The target is an RHS repeat domain-containing protein from Escherichia coli.

Target sequence: DPLQQNTRYQYDRHGQVVQITDARGGNKYLQWNEDGQLTRHTDCSGSQTTWFYDERTRLIRMTDAQSHSTRYGYDDNGHLVEVILADGRTAHYQPDAAG

Starting antibody Fv, numbered sequentially along each chain: VH: EVQLLESGGGLEQPGGSLRLSCVVSGFTFSESIMNWVRQAPGKGLEWVAIIREGGSRKYHADSVKGRFTISRDDSKNTLFLQMNNLRAEDTAVYYCTTRILGESGYPELFWGQGTLVTVSS VL: DIVMTQSPLSLPVSPGEPASISCRSTQSELLMLLAPPDWYLQKPGQSPQLLIYLGSNRASGVPDRFSGSGSGTYFTLKISRVEAEDFGVYYCVQRLQRSFTFGQGTKLEIK

A model of the two together, with the target as the first chain:
Amino acid sequence: DPLQQNTRYQYDRHGQVVQITDARGGNKYLQWNEDGQLTRHTDCSGSQTTWFYDERTRLIRMTDAQSHSTRYGYDDNGHLVEVILADGRTAHYQPDAAG
Amino acid sequence: EVQLLESGGGLEQPGGSLRLSCVVSGFTFSESIMNWVRQAPGKGLEWVAIIREGGSRKYHADSVKGRFTISRDDSKNTLFLQMNNLRAEDTAVYYCTTRILGESGYPELFWGQGTLVTVSS
Amino acid sequence: DIVMTQSPLSLPVSPGEPASISCRSTQSELLMLLAPPDWYLQKPGQSPQLLIYLGSNRASGVPDRFSGSGSGTYFTLKISRVEAEDFGVYYCVQRLQRSFTFGQGTKLEIK
Repeated sequence: DPLQQNTRYQYDRHGQVVQITDARGGNKYLQWNEDGQLTRHTDCSGSQTTWFYDERTRLIRMTDAQSHSTRYGYDDNGHLVEVILADGRTAHYQPDAAG
Repeated sequence: EVQLLESGGGLEQPGGSLRLSCVVSGFTFSESIMNWVRQAPGKGLEWVAIIREGGSRKYHADSVKGRFTISRDDSKNTLFLQMNNLRAEDTAVYYCTTRILGESGYPELFWGQGTLVTVSS
Repeated sequence: DIVMTQSPLSLPVSPGEPASISCRSTQSELLMLLAPPDWYLQKPGQSPQLLIYLGSNRASGVPDRFSGSGSGTYFTLKISRVEAEDFGVYYCVQRLQRSFTFGQGTKLEIK
């Protein structure tokens, strides 16, 4: 793929991508937490998306470039049961019995 | 040259225990993130556990949580998997693996040859 | 947790024929764009070896008959002309969480 051959990557010491430079020289930046989960992406325009995790390494919030946040809720067993959009719309889920 | 050598596999009964070891060379082990991955006969690859540099951050797949414990001894360049309360479904070849930048300049998983664990009556 | 689903699980092919293997992720399209999967080949009796990294980049020494591509959450490995040494099990692999996620594997086998 000629476009991929012209794309350049920079990696952290653990091999995770921290910078992508496209063929036109545009840069995207990625940040990762100590557990190897993506926490921030900065696109070529400087717009940022941020992901937040709780102490159990579960995704609890994503904040887009317009500062609109989606929030994620979990039951005691760790299953996703709730997604709350920035405008207040909410989805509820019933997890299957494991088994 | 990156080398990973697993050992400690064997035949065990259900409910028994085994301790796997993986001795490495060719990279700075103390700064590495290490994994165990297993493959049941005729089946696909399944991630089992990960331990980050320093050893304080470690995680296990739900299928082995509470029974298996990953650990490391940086002074001996050795990764361990303590396997307790073994079940027949734990039968697999166990691989030690790590994702590092090689001389080629891109990250890839390096794998050992694997050690076979058989759990049967 | 993300799931990587491969199709087909078994692909009989004669040498000289093309082959195509797909991998779909339950992860968001943005994250898959930023960290697309790698492809590994496990030949009988061997450890997996890297073929394609970050969706479409061939690893060193991999013949140009192998190509990878993707759109959204869907990724494809293609072999333009299968050779005898290509038979084995192909895995797509993703790390977008604290661990690796493997597809189920696709066994490329002689028809």

All structures and binding changes here are computed predictions, not measurements.

The first variant mutates heavy-chain arginine 57 to tyrosine and light-chain leucine 30 to glutamate. Arg57 forms salt bridges with target Glu34 and Asp35, and Leu30 rests against target Trp51. In the prediction, the pair appears to impair binding. Tyr57 hydrogen-bonds to Asp35 and Glu30 still meets Trp51, but heavy-chain Tyr59 lets go of Asp35 and heavy-chain Leu101 leaves target Tyr11. These losses may outweigh the gains, though neither mutation is isolated.

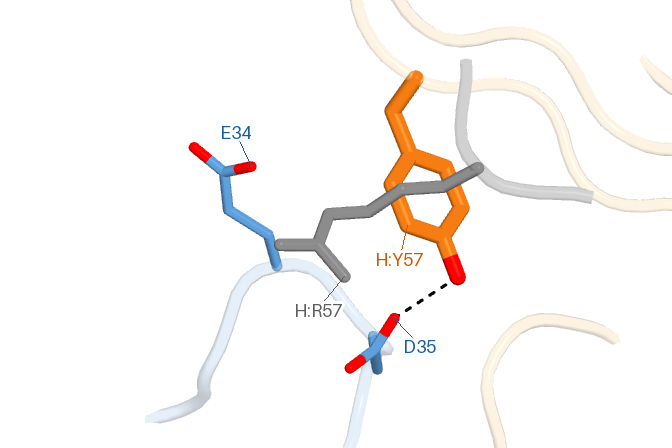
Heavy-chain arginine 57 to tyrosine beside Glu34 and Asp35, with the old side chain gray, the new one orange and target residues blue. Only one of the repeated predictions is pictured each time, with dashes for its possible hydrogen bonds; the text counts only contacts that most of the models share.

The next variant carries light-chain serine 28 to methionine and asparagine 57 to leucine. Ser28 has no stable contact, and Asn57 only grazes target Gln4 and Tyr9. The variant is predicted to fall far short of the incumbent, still the starting design. It finds no reliable binding position, which such faint original contacts do not explain.

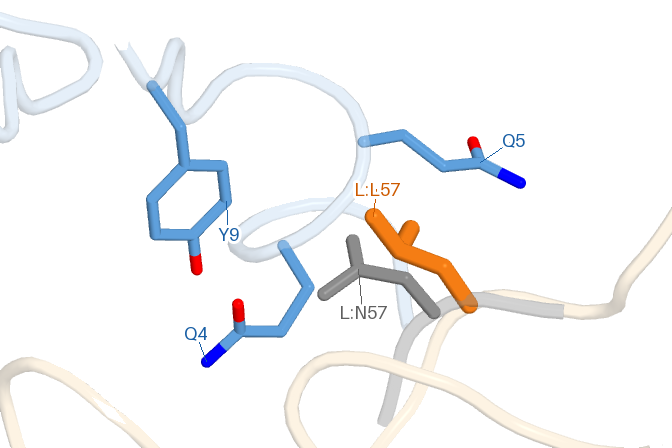
Light-chain asparagine 57 to leucine, overlaid on the earlier pose near target Gln4, Gln5 and Tyr9.

Binding is evaluated for heavy-chain isoleucine 33 to lysine with light-chain arginine 95 to serine. Ile33 lies against target His14, and Arg95 brushes target Gln16. The mutations hurt predicted binding badly, leaving the complex uncertain. Burying a charge against His14 could be part of the cost.

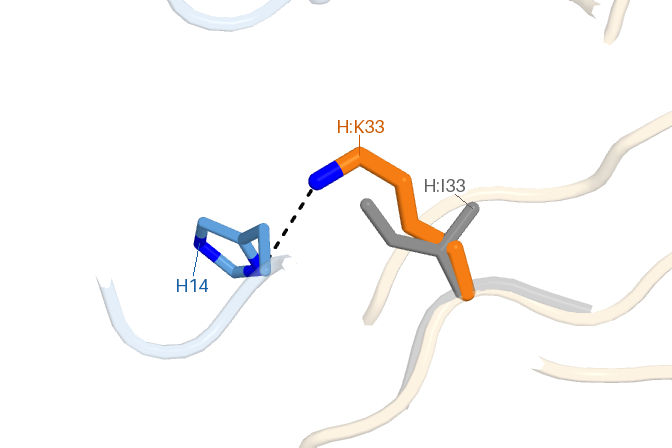
Heavy-chain isoleucine 33 to lysine beside target His14.

Heavy-chain glutamate 53 to glutamine comes with light-chain leucine 34 to threonine. Glu53 makes a salt bridge to target Arg13 and a hydrogen bond to His14, while Leu34 touches target Leu30 and His41. The pair appears to impair modelled binding severely, and no dependable pose emerges. Losing the charge, the hydrophobic bulk or both may be responsible.

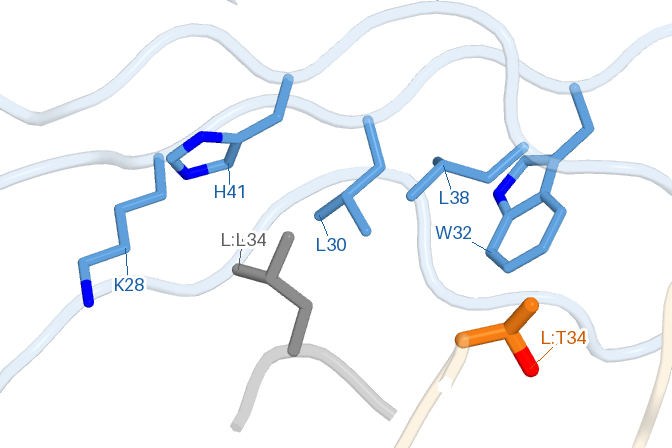
Light-chain leucine 34 to threonine, overlaid on the earlier pose near target Leu30, Trp32, Leu38 and His41.

Another variant carries heavy-chain isoleucine 33 to valine and tyrosine 59 to histidine. Ile33 contacts target His14, and Tyr59 hydrogen-bonds to Asp35 and touches Thr57. It is predicted to underperform the incumbent by a wide margin, with no settled placement. Both replacements are shorter and may fail to reach their partners.

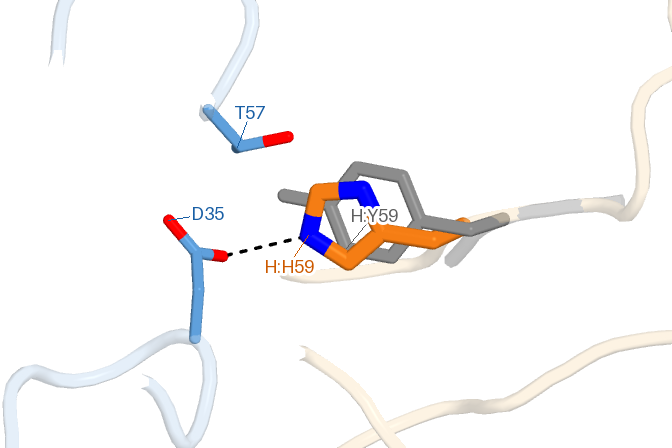
Heavy-chain tyrosine 59 to histidine beside target Asp35 and Thr57.

Light-chain leucine 31 to tryptophan is evaluated with serine 56 to histidine. Leu31 sits against target Leu38 and Trp51, and Ser56 hydrogen-bonds to target Gln4. The mutations hurt computed binding greatly. The docking becomes uncertain, perhaps because larger rings crowd sites that are already occupied.

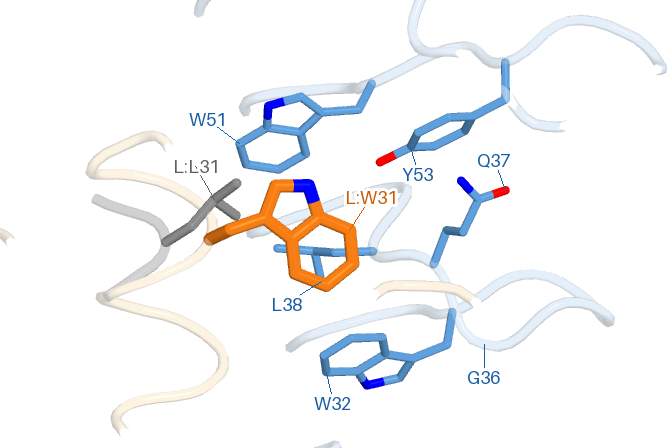
Light-chain leucine 31 to tryptophan, overlaid on the earlier pose near target Trp32, Leu38, Trp51 and Tyr53.

Light-chain leucine 34 to phenylalanine comes with arginine 98 to leucine. Leu34 touches target Leu30 and His41, while Arg98 lies against target Asp35 and hydrogen-bonds to Thr57. The pair appears to improve predicted binding, and this variant becomes the incumbent. Phe34 keeps the old contacts and also reaches Leu38 and Trp51. Leu98 nestles against Asp35 and Gly36, making a backbone-to-backbone hydrogen bond with Asp35. Fuller coverage of the hydrophobic strand surface and a closer fit to the loop could both contribute.

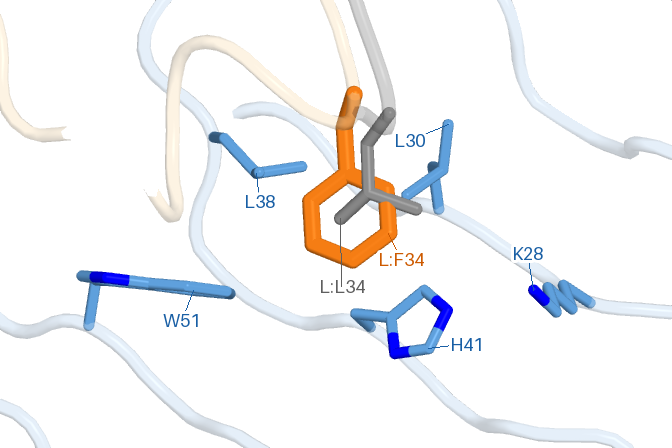
Light-chain leucine 34 to phenylalanine among target Leu30, Leu38, His41 and Trp51.

On this background, a variant carries heavy-chain arginine 57 to tyrosine and light-chain phenylalanine 100 to leucine. Arg57 pairs with target Glu34 and Asp35, and Phe100 has no lasting target contact. The variant is predicted to outperform the incumbent and replaces it. Tyr57 lies against both acids and hydrogen-bonds to Asp35, while heavy-chain Tyr59 loses its own bond there. Leu100 stays off the target, so any effect is probably indirect. Tyr57 also appeared in the first variant, which suggests that its value depends on the accompanying residues.

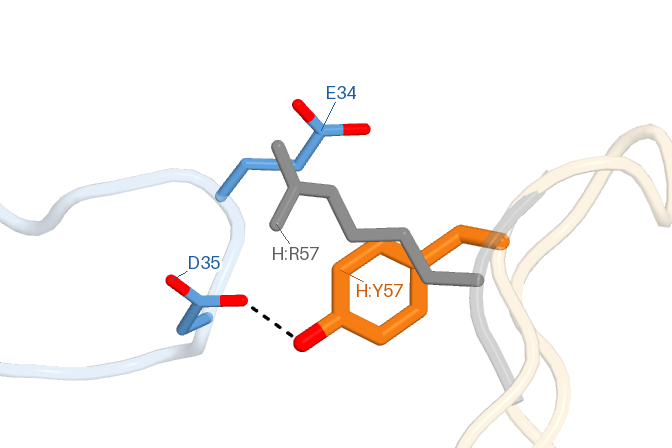
Heavy-chain arginine 57 to tyrosine beside target Glu34 and Asp35.

Binding is evaluated for light-chain serine 28 to isoleucine with leucine 98 to glutamine. Ser28 skims target Trp51 and Leu59, and Leu98 holds the loop at Asp35 and Gly36. The mutations hurt predicted binding sharply. Ile28 reaches Leu59, but Gln98 hydrogen-bonds to target Gln16 in place of the loop, and light-chain Leu96 loses target Trp32. The polar side chain may draw CDR-L3 out of its seat.

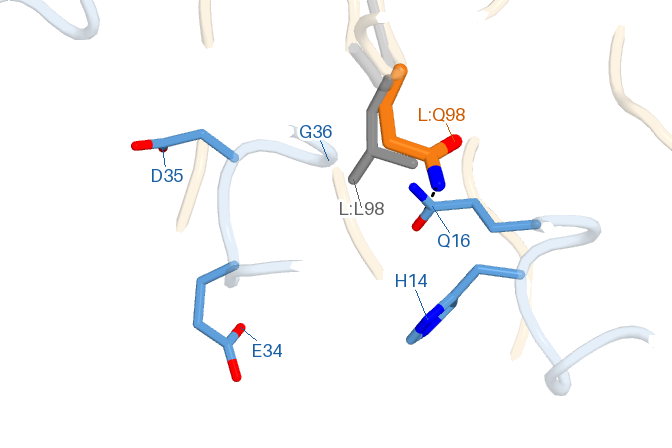
Light-chain leucine 98 to glutamine near target Gln16, Asp35 and Gly36.

Light-chain leucine 31 to histidine comes with leucine 96 to histidine. Leu31 contacts target Leu38 and Trp51, and Leu96 contacts target Trp32. The pair appears to impair modelled binding greatly. Neither histidine keeps a stable contact, and light-chain Phe34 slips off Trp51. Polar rings are probably poor substitutes for leucine on this greasy surface.

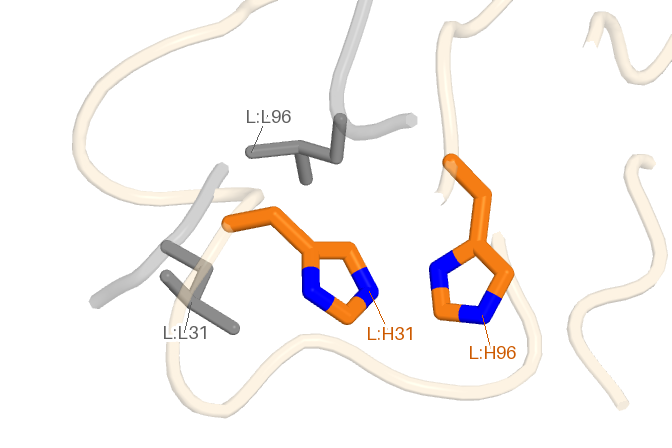
Light-chain leucine 31 to histidine and leucine 96 to histidine, with the old binder overlaid on the new pose and no target residue near enough to draw.

The next variant carries heavy-chain tyrosine 57 to lysine and light-chain arginine 95 to glutamine. Tyr57 covers target Glu34 and Asp35, and Arg95 now hydrogen-bonds to the backbone of target Gly15. It is predicted to underperform the incumbent by far. Lys57 forms a salt bridge with Asp35, but Gln95 loses touch with the target, and light-chain Leu31 and Phe34 both leave Trp51. The charge pair seems unable to repay the lost packing and backbone bond.

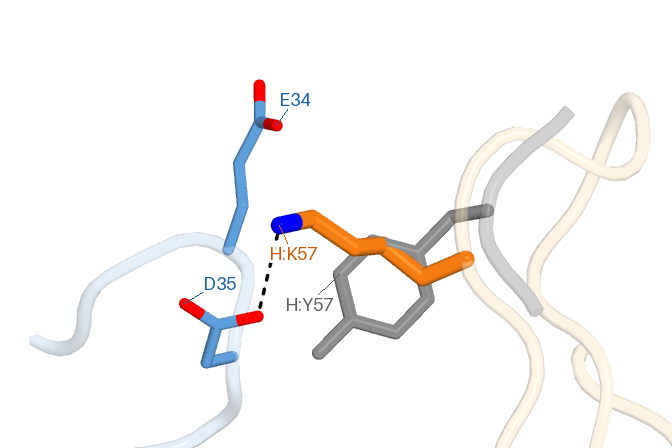
Heavy-chain tyrosine 57 to lysine beside target Glu34 and Asp35.

Heavy-chain glutamate 53 to threonine is evaluated with light-chain arginine 95 to isoleucine. Glu53 engages target Arg13 and His14, and Arg95 bonds to the Gly15 backbone. The mutations hurt computed binding severely, and no trustworthy complex forms. Both remove a long, charged side chain from the same target loop, which may leave it unanchored.

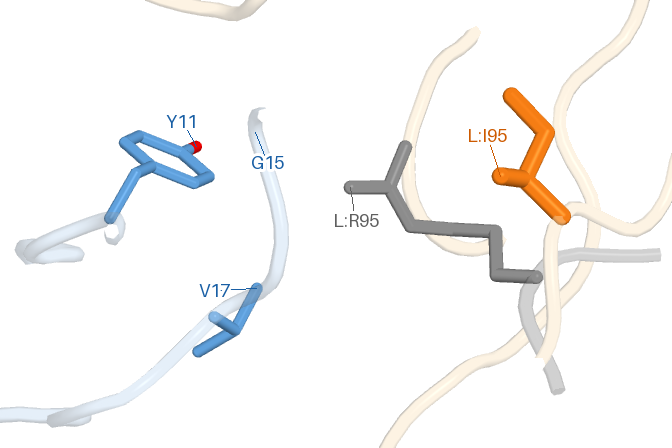
Light-chain arginine 95 to isoleucine, overlaid on the earlier pose near target Tyr11, Gly15 and Val17.

Light-chain serine 28 to isoleucine comes with leucine 30 to glutamate. Ser28 only grazes target Trp51 and Leu59, while Leu30 touches Trp51 and Met62. The pair appears to improve predicted binding, giving a new incumbent. Ile28 settles against target Leu59 and Tyr72, and Glu30 keeps only Met62. The branched side chain plausibly extends the hydrophobic interface, though the two effects cannot be separated. Each mutation earlier belonged to a weaker prediction with a different partner.

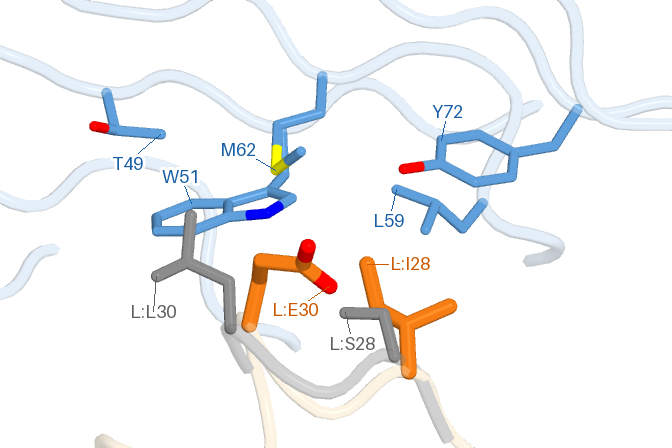
Light-chain serine 28 to isoleucine and leucine 30 to glutamate near target Trp51, Leu59, Met62 and Tyr72.

A further variant carries heavy-chain leucine 101 to phenylalanine and light-chain leucine 31 to phenylalanine. Leu101 rests on target Tyr11, and Leu31 on Leu38 and Trp51. It is predicted to fall well below the incumbent. Both rings keep those partners, but light-chain Ile28 and Glu30 lose Leu59, Tyr72 and Met62. Extra bulk may lever CDR-L1 away from the target.

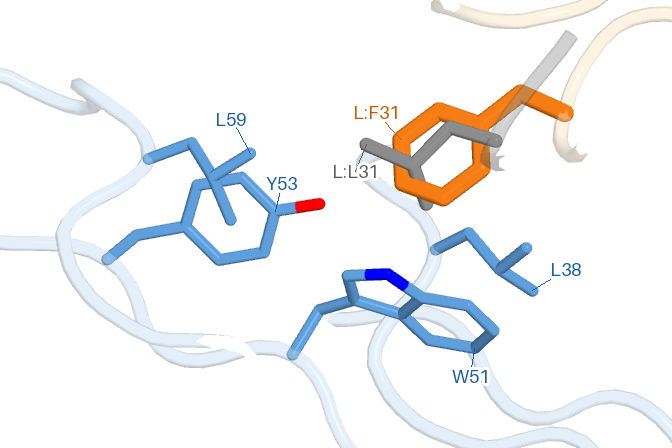
Light-chain leucine 31 to phenylalanine among target Leu38, Trp51, Tyr53 and Leu59.

Binding is evaluated for heavy-chain arginine 99 to histidine with light-chain glutamine 27 to tyrosine. Arg99 brushes target His14 and Gly15, and Gln27 brushes Leu59. The mutations hurt predicted binding heavily. His99 has no stable contact, and Tyr27 only skims target Gln37 and Tyr53. Heavy-chain Leu101 and light-chain Leu54 both leave target Tyr11, and light-chain Glu30 leaves Met62, so the cost may be indirect.

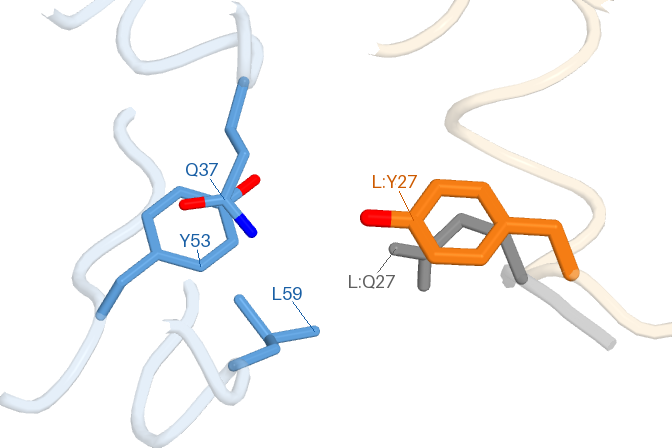
Light-chain glutamine 27 to tyrosine near target Gln37, Tyr53 and Leu59.

Heavy-chain isoleucine 33 to serine comes with proline 107 to leucine. Ile33 touches target His14, and Pro107 lies against Tyr11 and Gly15. The pair appears to impair modelled binding greatly. Ser33 hydrogen-bonds to His14 and Leu107 keeps the proline's partners, but heavy-chain Leu101 and light-chain Leu54 again lose Tyr11. Removing the proline may loosen CDR-H3, and a hydrogen bond may not replace the isoleucine's packing.

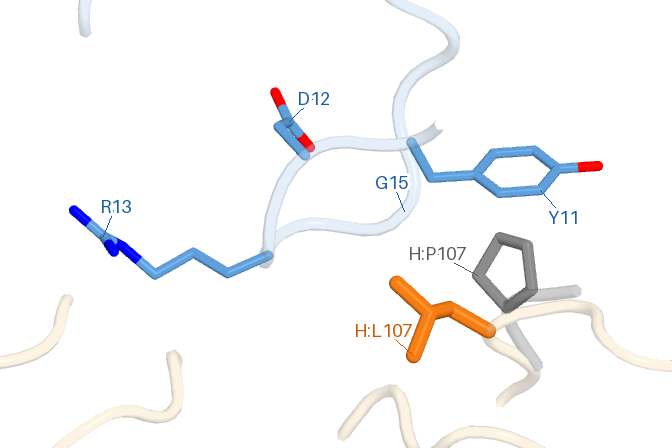
Heavy-chain proline 107 to leucine near target Tyr11, Arg13 and Gly15.

Another variant carries heavy-chain tyrosine 106 to histidine and light-chain leucine 96 to isoleucine. Tyr106 makes glancing contact with target Tyr11, and Leu96 rests on Trp32. It is predicted to underperform the incumbent. Ile96 keeps Trp32 and His106 hydrogen-bonds to Tyr11, but heavy-chain Leu101 loses that ring. Positions 101 and 106 may compete for Tyr11, with the leucine contact the more useful.

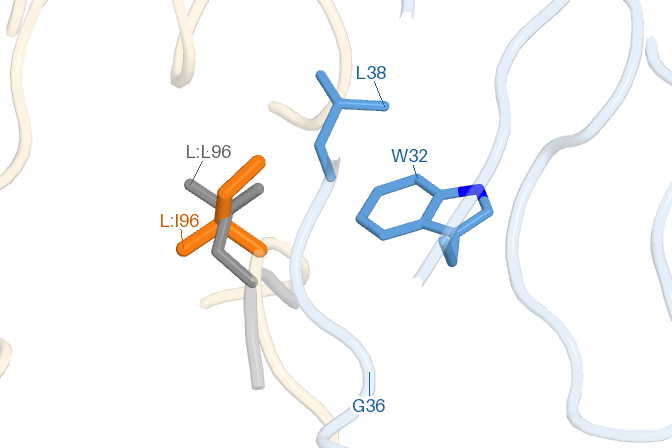
Light-chain leucine 96 to isoleucine near target Trp32, Gly36 and Leu38.

The best design overall carries heavy-chain Tyr57 and light-chain Ile28, Glu30, Phe34, Leu98 and Leu100. Its interface is modelled with confidence, and it is predicted to bind far better than the starting design.

Final sequence: VH: EVQLLESGGGLEQPGGSLRLSCVVSGFTFSESIMNWVRQAPGKGLEWVAIIREGGSYKYHADSVKGRFTISRDDSKNTLFLQMNNLRAEDTAVYYCTTRILGESGYPELFWGQGTLVTVSS VL: DIVMTQSPLSLPVSPGEPASISCRSTQIEELMLFAPPDWYLQKPGQSPQLLIYLGSNRASGVPDRFSGSGSGTYFTLKISRVEAEDFGVYYCVQRLQLSLTFGQGTKLEIK

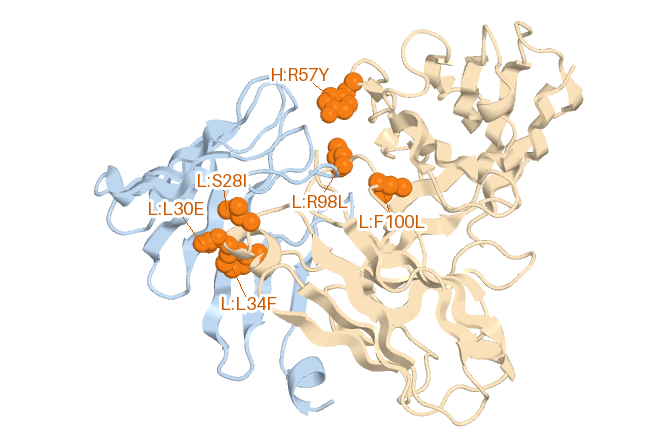
The final complex, with the target pale blue, the binder pale orange and side chains that differ from the start as orange spheres.

The predictions favor well-fitted hydrophobic side chains over the target's Leu30, Trp32, Leu38, Trp51, Leu59 and Tyr72. The light chain supplies these with isoleucine at 28, leucine at 31 and 96, and phenylalanine at 34, while glutamate is tolerated at 30. Target Tyr11 is best covered by heavy-chain Leu101 and Pro107 together with light-chain Leu54.

At the loops, the predictions favor specific hydrogen bonds backed by packing. Heavy-chain Ile33 and Glu53 hold target His14, and light-chain Arg95 bonds to the Gly15 backbone. The acidic loop from Glu34 to Gly36 takes hydrogen bonds from heavy-chain Arg52 and Tyr57 and from the backbones of light-chain Gln97 and Leu98, so a salt bridge there appears dispensable.

The predictions disfavor aromatic rings at light-chain 31, glutamine at light-chain 98, replacement of heavy-chain Ile33, Glu53 or light-chain Arg95, and new polar contacts gained at the expense of packing on Tyr11 or Trp51. Because every mutation comes with a partner, these preferences for single positions remain inferences.